Side-chain swaps in an antibody Fv against a bacterial DUF86 domain-containing protein

Target, a bacterial DUF86 domain-containing protein: MNARRLRQLDYVGHMIDAIRLVHGYVEGTSREEFFADRKTQQAVILNILVLGEAATQLGNAYPEWAEQHSEVPWRSMRGMRNRLAHGYFEINLEVVWDTIKMSLPELEEKLAKVLHETPYREDL

Starting Fv, numbered sequentially along each chain: VH: QVQLVQSGAEVKKPGASVKVSCKAFGYTLTDYDTHWVRQAPGQGLEWVGWIDPEDGETNYAQKFQGRVTMTRDTSISTAYMELSRLRSDDTAVYYCARGLLFARRLDIWGQGTMVTVSS VL: DIQMTQSPSSVSASVGDRVTIACRASESIRSSLNWYQQRPGKAPQLLIYAAKSLESGVPSRFSGSGSGTDFTLTINSLQPEDFATYYCQQYIHPPPTFGGGTKLEIK

Predicted structure:
Amino acid sequence: MNARRLRQLDYVGHMIDAIRLVHGYVEGTSREEFFADRKTQQAVILNILVLGEAATQLGNAYPEWAEQHSEVPWRSMRGMRNRLAHGYFEINLEVVWDTIKMSLPELEEKLAKVLHETPYREDL
Amino acid sequence: QVQLVQSGAEVKKPGASVKVSCKAFGYTLTDYDTHWVRQAPGQGLEWVGWIDPEDGETNYAQKFQGRVTMTRDTSISTAYMELSRLRSDDTAVYYCARGLLFARRLDIWGQGTMVTVSS
Amino acid sequence: DIQMTQSPSSVSASVGDRVTIACRASESIRSSLNWYQQRPGKAPQLLIYAAKSLESGVPSRFSGSGSGTDFTLTINSLQPEDFATYYCQQYIHPPPTFGGGTKLEIK
Repeated sequence: MNARRLRQLDYVGHMIDAIRLVHGYVEGTSREEFFADRKTQQAVILNILVLGEAATQLGNAYPEWAEQHSEVPWRSMRGMRNRLAHGYFEINLEVVWDTIKMSLPELEEKLAKVLHETPYREDL
Repeated sequence: QVQLVQSGAEVKKPGASVKVSCKAFGYTLTDYDTHWVRQAPGQGLEWVGWIDPEDGETNYAQKFQGRVTMTRDTSISTAYMELSRLRSDDTAVYYCARGLLFARRLDIWGQGTMVTVSS
Repeated sequence: DIQMTQSPSSVSASVGDRVTIACRASESIRSSLNWYQQRPGKAPQLLIYAAKSLESGVPSRFSGSGSGTDFTLTINSLQPEDFATYYCQQYIHPPPTFGGGTKLEIK
């Protein structure tokens, strides 16, 4: 009989899933190939939006819990979601690519650690 | 060419305020975070605070709470840091720096602005 | 605040030498450590992020290692342009904090 996860951890799980989808979509893809591939761009951008939306909803619903996990850049994730939602006609693909290559691997590691170290719901 | 260009050196008396500007070239200001870091003469680096130029949200080191205000004007790609009630130990070079989203690292730095506070 | 301690505070070395600079955090920062290089009269420049990842355009003679509380920057085969001050910086928890710096001087 497994204990149920806290609702916050469901959001973390969704964030991790979105990051892993992005990694799969760009596996073996060069920067030049990514900039030429609109279908892959749109799939990646959707999952970065999902990532940012989950972070936003978690921060709104569980602000004290989010503060306890300040190693996760909650604010920056919300900011990226807002940028992509507001500027979808003029999305900066350089920023998207930089996010994929230089930010998401570390973020995934941090989120996975949070998921592993956070106890299951005890008041179920 | 990606760069940050800061306003010129300032000399102030204790109790005054200073406002330093930081203009972004070669990138869109709202796509990145802007940080401010200072360095007193002969000393190390000290983080002052951060602004998200997209919505103007800020976070300041506790030491500067109540004395620092960070703002931006996205129409001219410029971020600002204003420090009030200056003291002699605020004498430092003040840097702005671009922070990559999610990664909290400072990849592009301005040239620095010397602020001298003397009585 | 997480305190960052660098050692040594200065080191003298010759072109071609191998130099190692240490950085210790007052609590675990996992791998959330940056290294910056600051040449005299210039702004700092990002050198290494995530403890061991080289920033774009940084020569392969630079390497970073460590996790938890103990970190090392290594420079193999020093070049004239490497004589500078090096700072570590943690970014696991706000506020970000810097080490006191290590000045690398030519001998």

All structures and outcomes here were predicted rather than measured, and real binding may differ.

Candidate 1. Heavy Arg104Met replaced a CDR-H3 arginine that hydrogen-bonded to the backbone of target Ser70 and lay against Pro73. Modeling suggested that the binder gained a great deal of affinity, and it became the working design. Methionine made no lasting contact, but heavy Asp33 replaced heavy Glu57 in a salt bridge to target Arg75. Shedding a positive charge may have helped the Fv settle against this arginine-rich helix.

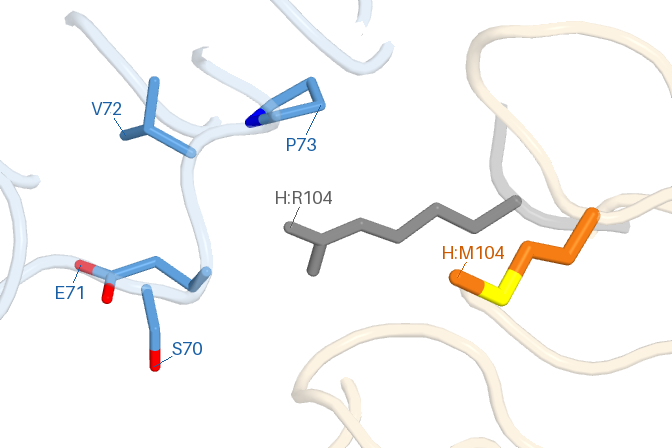
Heavy Arg104Met near target Ser70 and Pro73, with the old side chain gray, the new one orange and the target blue. Each close-up shows one of several predicted models, with close polar atoms joined by dashes; the text follows the consensus of the predictions, so the two can differ.

Candidate 2. Heavy Thr30Trp and light Arg30Leu changed a CDR-H1 threonine with a backbone hydrogen bond to target Arg83 and a CDR-L1 arginine beside target Lys113. The resulting binder was predicted to grip more firmly, and both swaps joined the working design. Tryptophan kept the bond and rested on target Arg83, while leucine touched Lys113 without bringing a like charge. Added packing, relieved repulsion or both could account for the gain.

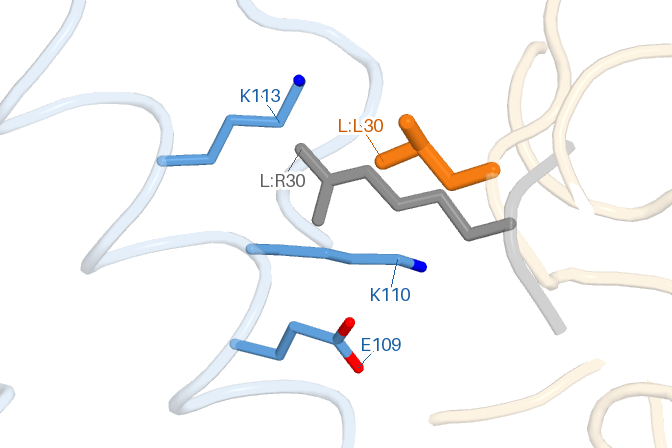
Light Arg30Leu near target Glu109, Lys110 and Lys113.

Candidate 3. Heavy Asp31Thr and Leu101Ala replaced an aspartate touching target Asn92 and Val95 and a CDR-H3 leucine lying on target Met80 and Arg83. In predicted binding, this was a large step backward, and the pair was dropped. Those side-chain contacts gave way to backbone hydrogen bonds, and heavy Glu54 lost target Arg83 and His86. Alanine was probably too small to cover the nonpolar patch, though its effect was not isolated.

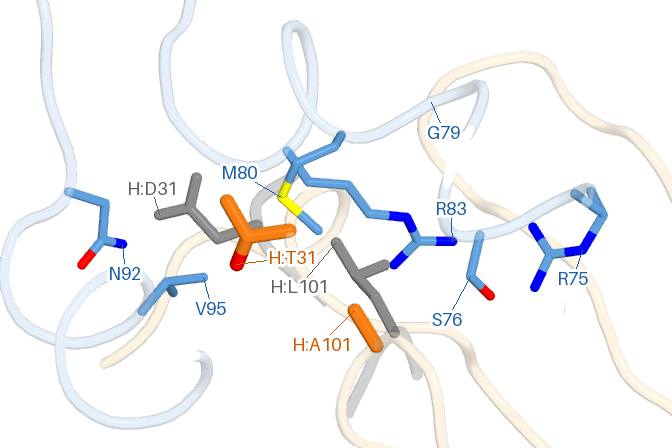
Heavy Leu101Ala and Asp31Thr near target Met80, Arg83, Asn92 and Val95.

Candidate 4. Heavy Leu100Ile and Leu101Pro altered adjacent leucines, the first grazing target Met102 and the second covering Met80 and Arg83. Together they produced looser computed binding and were set aside. Isoleucine reached target Asp98 and Met102, while proline kept Met80 but traded Arg83 for Val95. Heavy Trp30 also lost its bond to target Arg83, suggesting that the new contacts did not repay a weaker hold on that arginine.

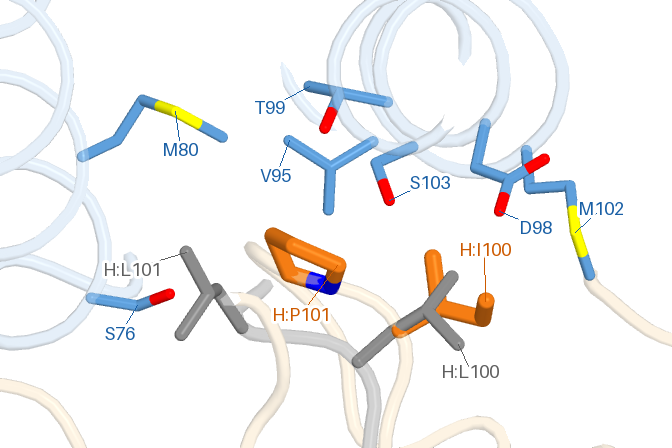
Heavy Leu101Pro and Leu100Ile near target Met80, Val95, Asp98 and Met102.

Candidate 5. Heavy Phe102Met replaced a CDR-H3 ring nestled among target Ser76, Met77, Met80, Thr99, Ser103 and Leu107, and light His93Asn changed a CDR-L3 contact with target Ser70 and Glu71. The modeled complex appeared less stable than the working design, which was retained. Methionine gained target Pro73 but missed Thr99 and Leu107, and asparagine kept only Ser70. The cost could not be assigned to either swap.

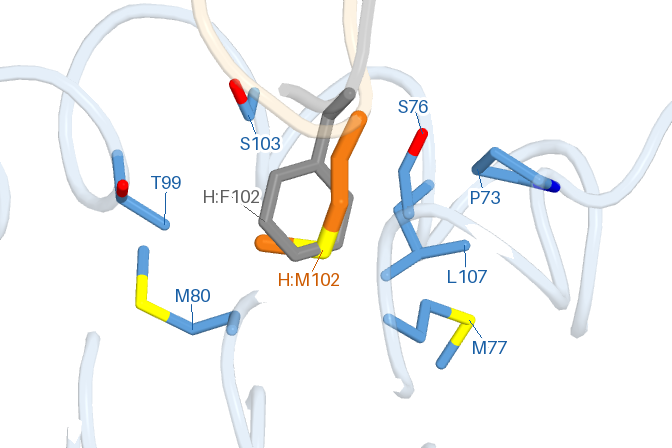
Heavy Phe102Met among target Pro73, Met77, Met80 and Leu107.

Candidate 6. Heavy Glu54Thr and light Tyr91Phe changed residues in CDR-H2 and CDR-L3 that hydrogen-bonded to target His86 and Glu106, respectively. Checked in silico, the pair looked like a severe downgrade and was discarded. Both bonds vanished, although packing against target Arg83 and Glu106 survived. Leaving the target carboxylate beside a ring with no hydroxyl may have been costly, but neither swap was tested alone.

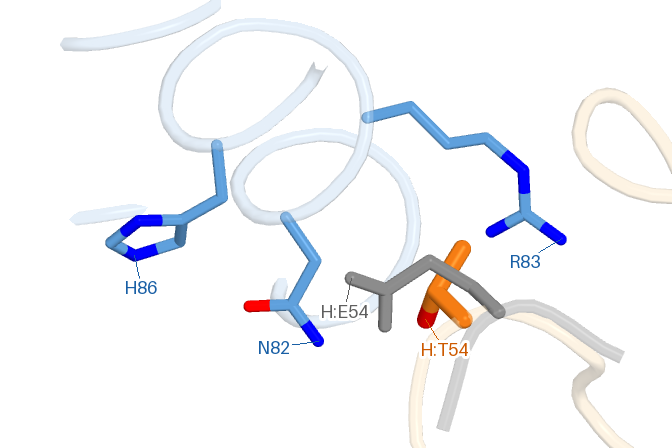
Heavy Glu54Thr near target Arg83 and His86.

Candidate 7. Heavy Trp30Asp and light Ser32Asn replaced the ring on target Arg83 and a CDR-L1 serine hydrogen-bonded to target Glu106 and Lys110. Modeling suggested that the binder lost affinity, so neither was kept. Aspartate retained just the backbone bond, asparagine bonded only to target Lys110, and heavy Glu54 released target His86. Lost ring packing and a thinner polar network were both plausible causes.

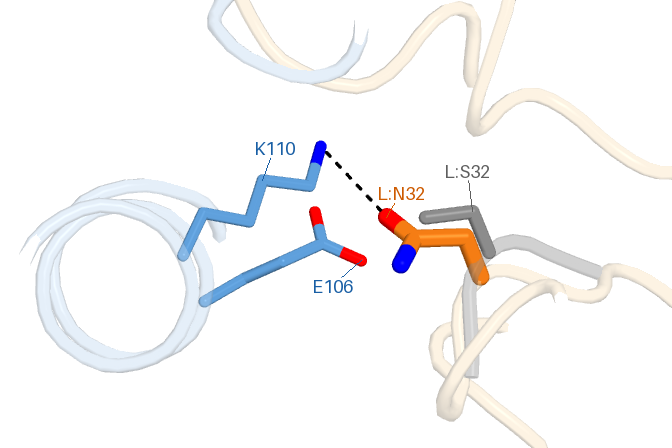
Light Ser32Asn near target Glu106 and Lys110.

Candidate 8. Heavy Pro53Trp and light Ala50Tyr enlarged a CDR-H2 proline that brushed target Arg83 and a CDR-L2 alanine with no regular partner. This binder was expected to grip less firmly and was passed over. Tyrosine met target Glu106 and hydrogen-bonded to Glu109, whereas tryptophan found no stable contact. Replacing proline may have disturbed its loop, since neighboring heavy Glu54 lost target His86.

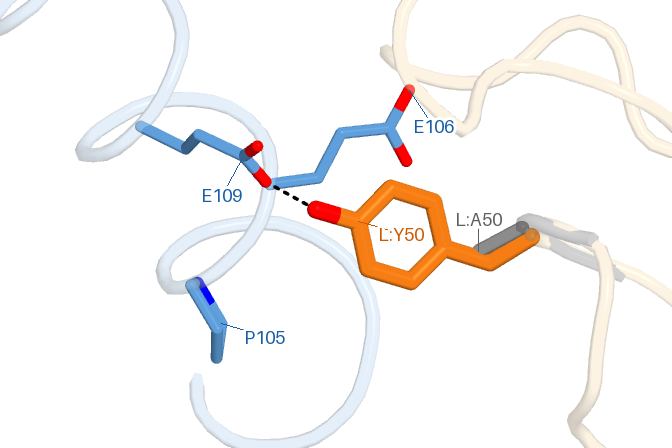
Light Ala50Tyr near target Glu106 and Glu109.

Candidate 9. Heavy Tyr32Asp and Leu101Ile changed the CDR-H1 ring against target Val95 and the leucine over Met80 and Arg83. Predicted binding took a large step backward, and the working design stood. Aspartate left target Val95, and isoleucine lay on Ser76 and Met80 without reaching Arg83. Charge in place of nonpolar packing probably hurt, and the altered branching may have contributed.

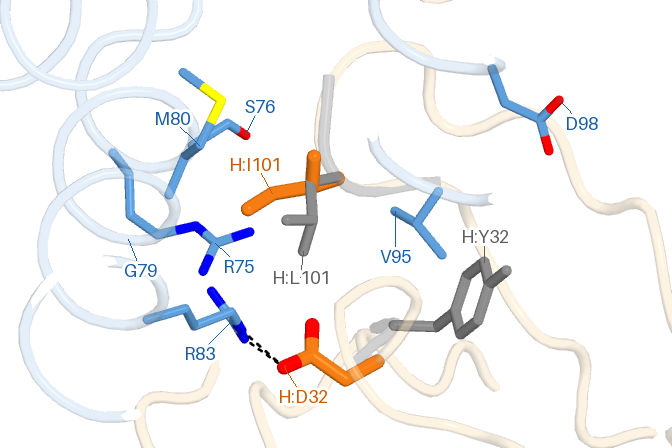
Heavy Leu101Ile and Tyr32Asp near target Met80, Arg83 and Val95.

Candidate 10. Heavy Trp30Tyr and Asp31Glu exchanged the ring on target Arg83 and the acid beside Asn92 and Val95 for close relatives. They produced looser modeled binding and were not adopted. The hydrogen bonds persisted, but tyrosine no longer lay on target Arg83 and glutamate missed Val95. Similar chemistry apparently did not ensure a similar fit.

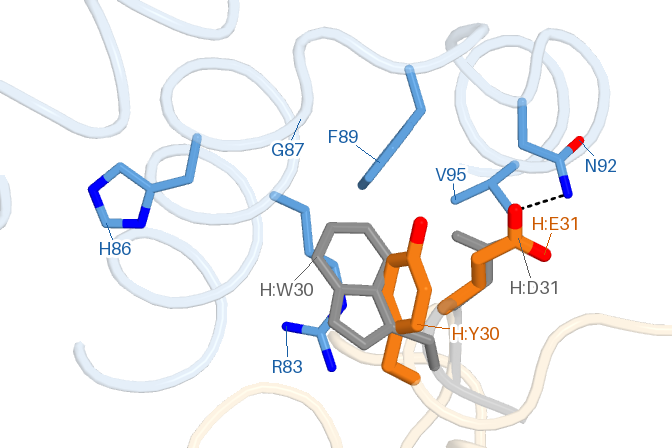
Heavy Asp31Glu and Trp30Tyr near target Arg83, Asn92 and Val95.

Candidate 11. Heavy Phe102Leu replaced the ring in the target pocket lined by Met77, Met80 and Leu107. The predicted complex appeared about as stable as the working design, which kept phenylalanine. Leucine touched only target Ser76 and Met77, while heavy Leu100 gained target Asp98. Hydrophobic character here seemed to matter more than aromaticity or breadth of contact.

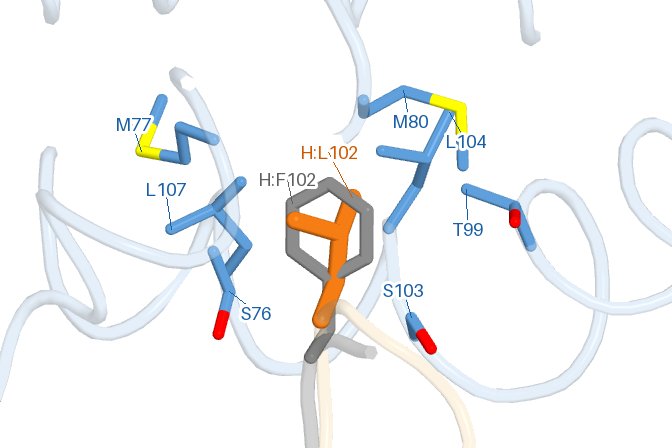
Heavy Phe102Leu among target Ser76, Met77, Met80 and Leu107.

Candidate 12. Heavy Leu101Pro, now alone, replaced the leucine that covered target Met80 and Arg83 and made a backbone bond to Ser76. In silico it looked like a downgrade and was rejected. Proline kept target Met80, lost Arg83 and bonded to Ser103 instead. Its short, rigid ring probably could not match leucine's reach.

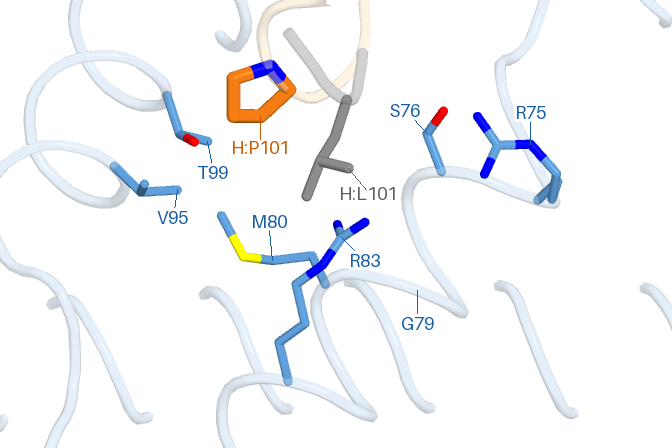
Heavy Leu101Pro near target Ser76, Met80 and Arg83.

Candidate 13. Heavy Asp31Gly removed the side chain that hydrogen-bonded to target Asn92 and touched Val95. Modeling suggested that the binder roughly retained its affinity, and the working design was unchanged. Glycine made only glancing contact, and hydrogen bonds elsewhere to target Ser76, Arg83 and His86 were lost. Heavy Trp30, however, spread onto target Met80, Leu84 and Glu90, so a more flexible loop may have allowed compensating packing.

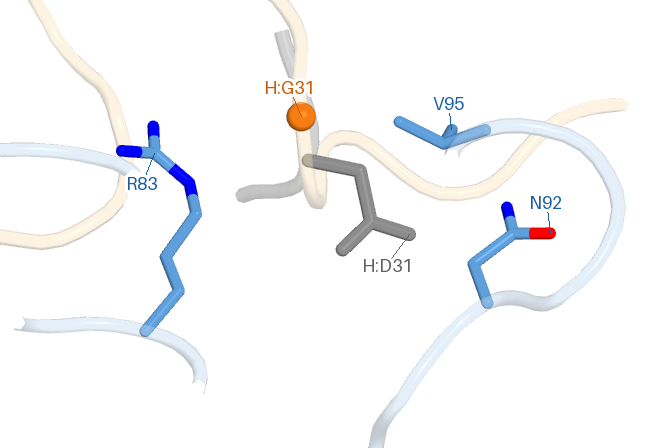
Heavy Asp31Gly near target Arg83, Asn92 and Val95.

Candidate 14. Heavy Tyr32Lys replaced the ring resting on target Val95. It yielded a binder predicted to grip far less firmly and was dropped. Lysine only skimmed target Arg83 and Val95, and heavy Asp31 lost its contacts too. Since that aspartate had been dispensable, the likelier causes were the missing ring and a positive charge near target Arg83.

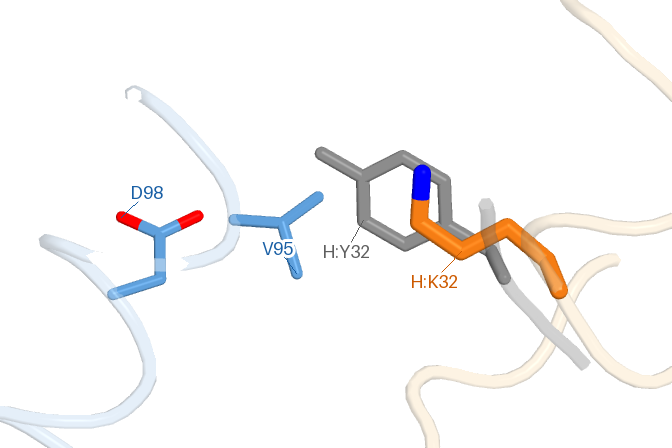
Heavy Tyr32Lys near target Val95 and Asp98.

Candidate 15. Heavy Tyr32Phe and Asp33Glu changed the ring on target Val95 and the acid paired with Arg75. For computed binding this was a step backward, and neither was carried forward. Phenylalanine still met target Val95, but glutamate exchanged the salt bridge for a hydrogen bond to Ser76. The longer acid may have fitted poorly, even though heavy Glu57 regained its bridge to target Arg75; the missing hydroxyl could also have mattered.

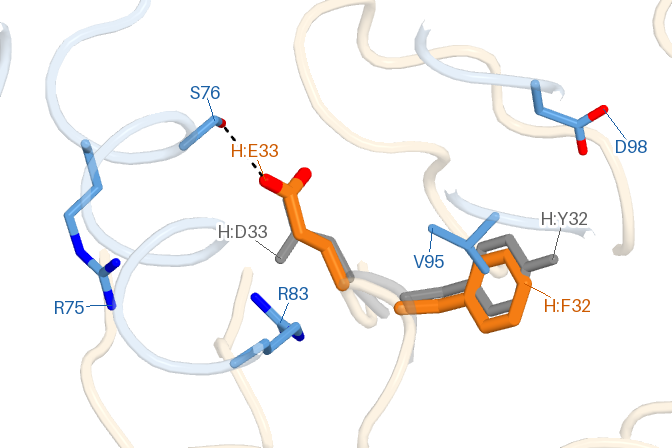
Heavy Tyr32Phe and Asp33Glu near target Arg75, Ser76 and Val95.

Candidate 16. Heavy Phe102Asn put a small amide in place of the ring among target Met77, Met80 and Leu107. It produced much looser predicted binding and was discarded. Asparagine touched only target Pro73, and heavy Leu101 lost its bond to target Ser76. Given that leucine had been tolerated, this pocket probably required a nonpolar occupant.

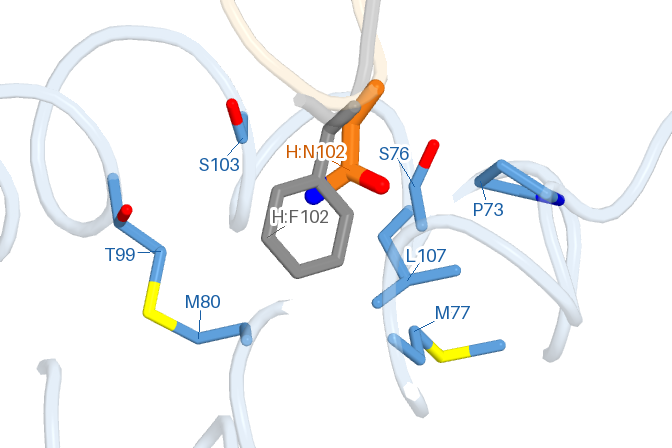
Heavy Phe102Asn near target Pro73, Met77, Met80 and Leu107.

The best design overall was candidate 2, which carried heavy Arg104Met, heavy Thr30Trp and light Arg30Leu and was predicted to bind far better than the starting Fv.

Final Fv: VH: QVQLVQSGAEVKKPGASVKVSCKAFGYTLWDYDTHWVRQAPGQGLEWVGWIDPEDGETNYAQKFQGRVTMTRDTSISTAYMELSRLRSDDTAVYYCARGLLFAMRLDIWGQGTMVTVSS VL: DIQMTQSPSSVSASVGDRVTIACRASESILSSLNWYQQRPGKAPQLLIYAAKSLESGVPSRFSGSGSGTDFTLTINSLQPEDFATYYCQQYIHPPPTFGGGTKLEIK

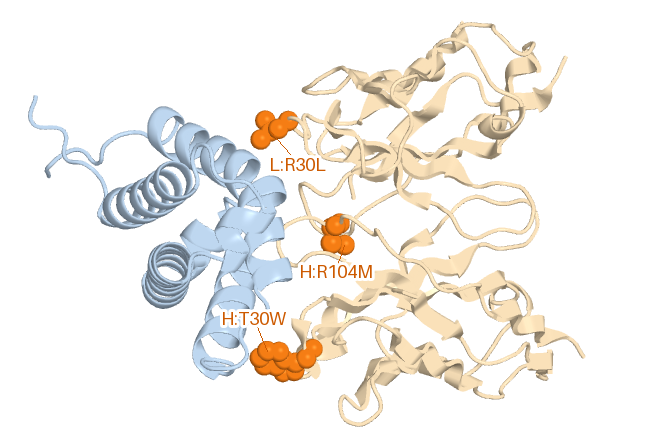
The final complex, with the target pale blue, the binder pale orange and the changed side chains as orange spheres.

Against this target, the predictions favored a hydrophobic center: leucine at heavy 101 across target Met80 and Arg83, phenylalanine or leucine at heavy 102 beside target Met77, and tyrosine at heavy 32 on target Val95. They also strongly preferred methionine to arginine at heavy 104, while heavy 31 tolerated glycine.

Around that center, the favored design set heavy Asp33, Asp52, Glu54 and Glu57 against target Arg75, Arg78, Arg83 and His86, and offered the hydroxyls of light Ser32 and Tyr91 to target Glu106. It placed tryptophan at heavy 30 on target Arg83 and an uncharged residue at light 30 beside target Lys113. These outer preferences were less certain, resting on paired swaps or on modeled contacts alone. The predictions argued against charge at heavy 32, shortened or reshaped side chains at heavy 101, and a small polar residue at heavy 102.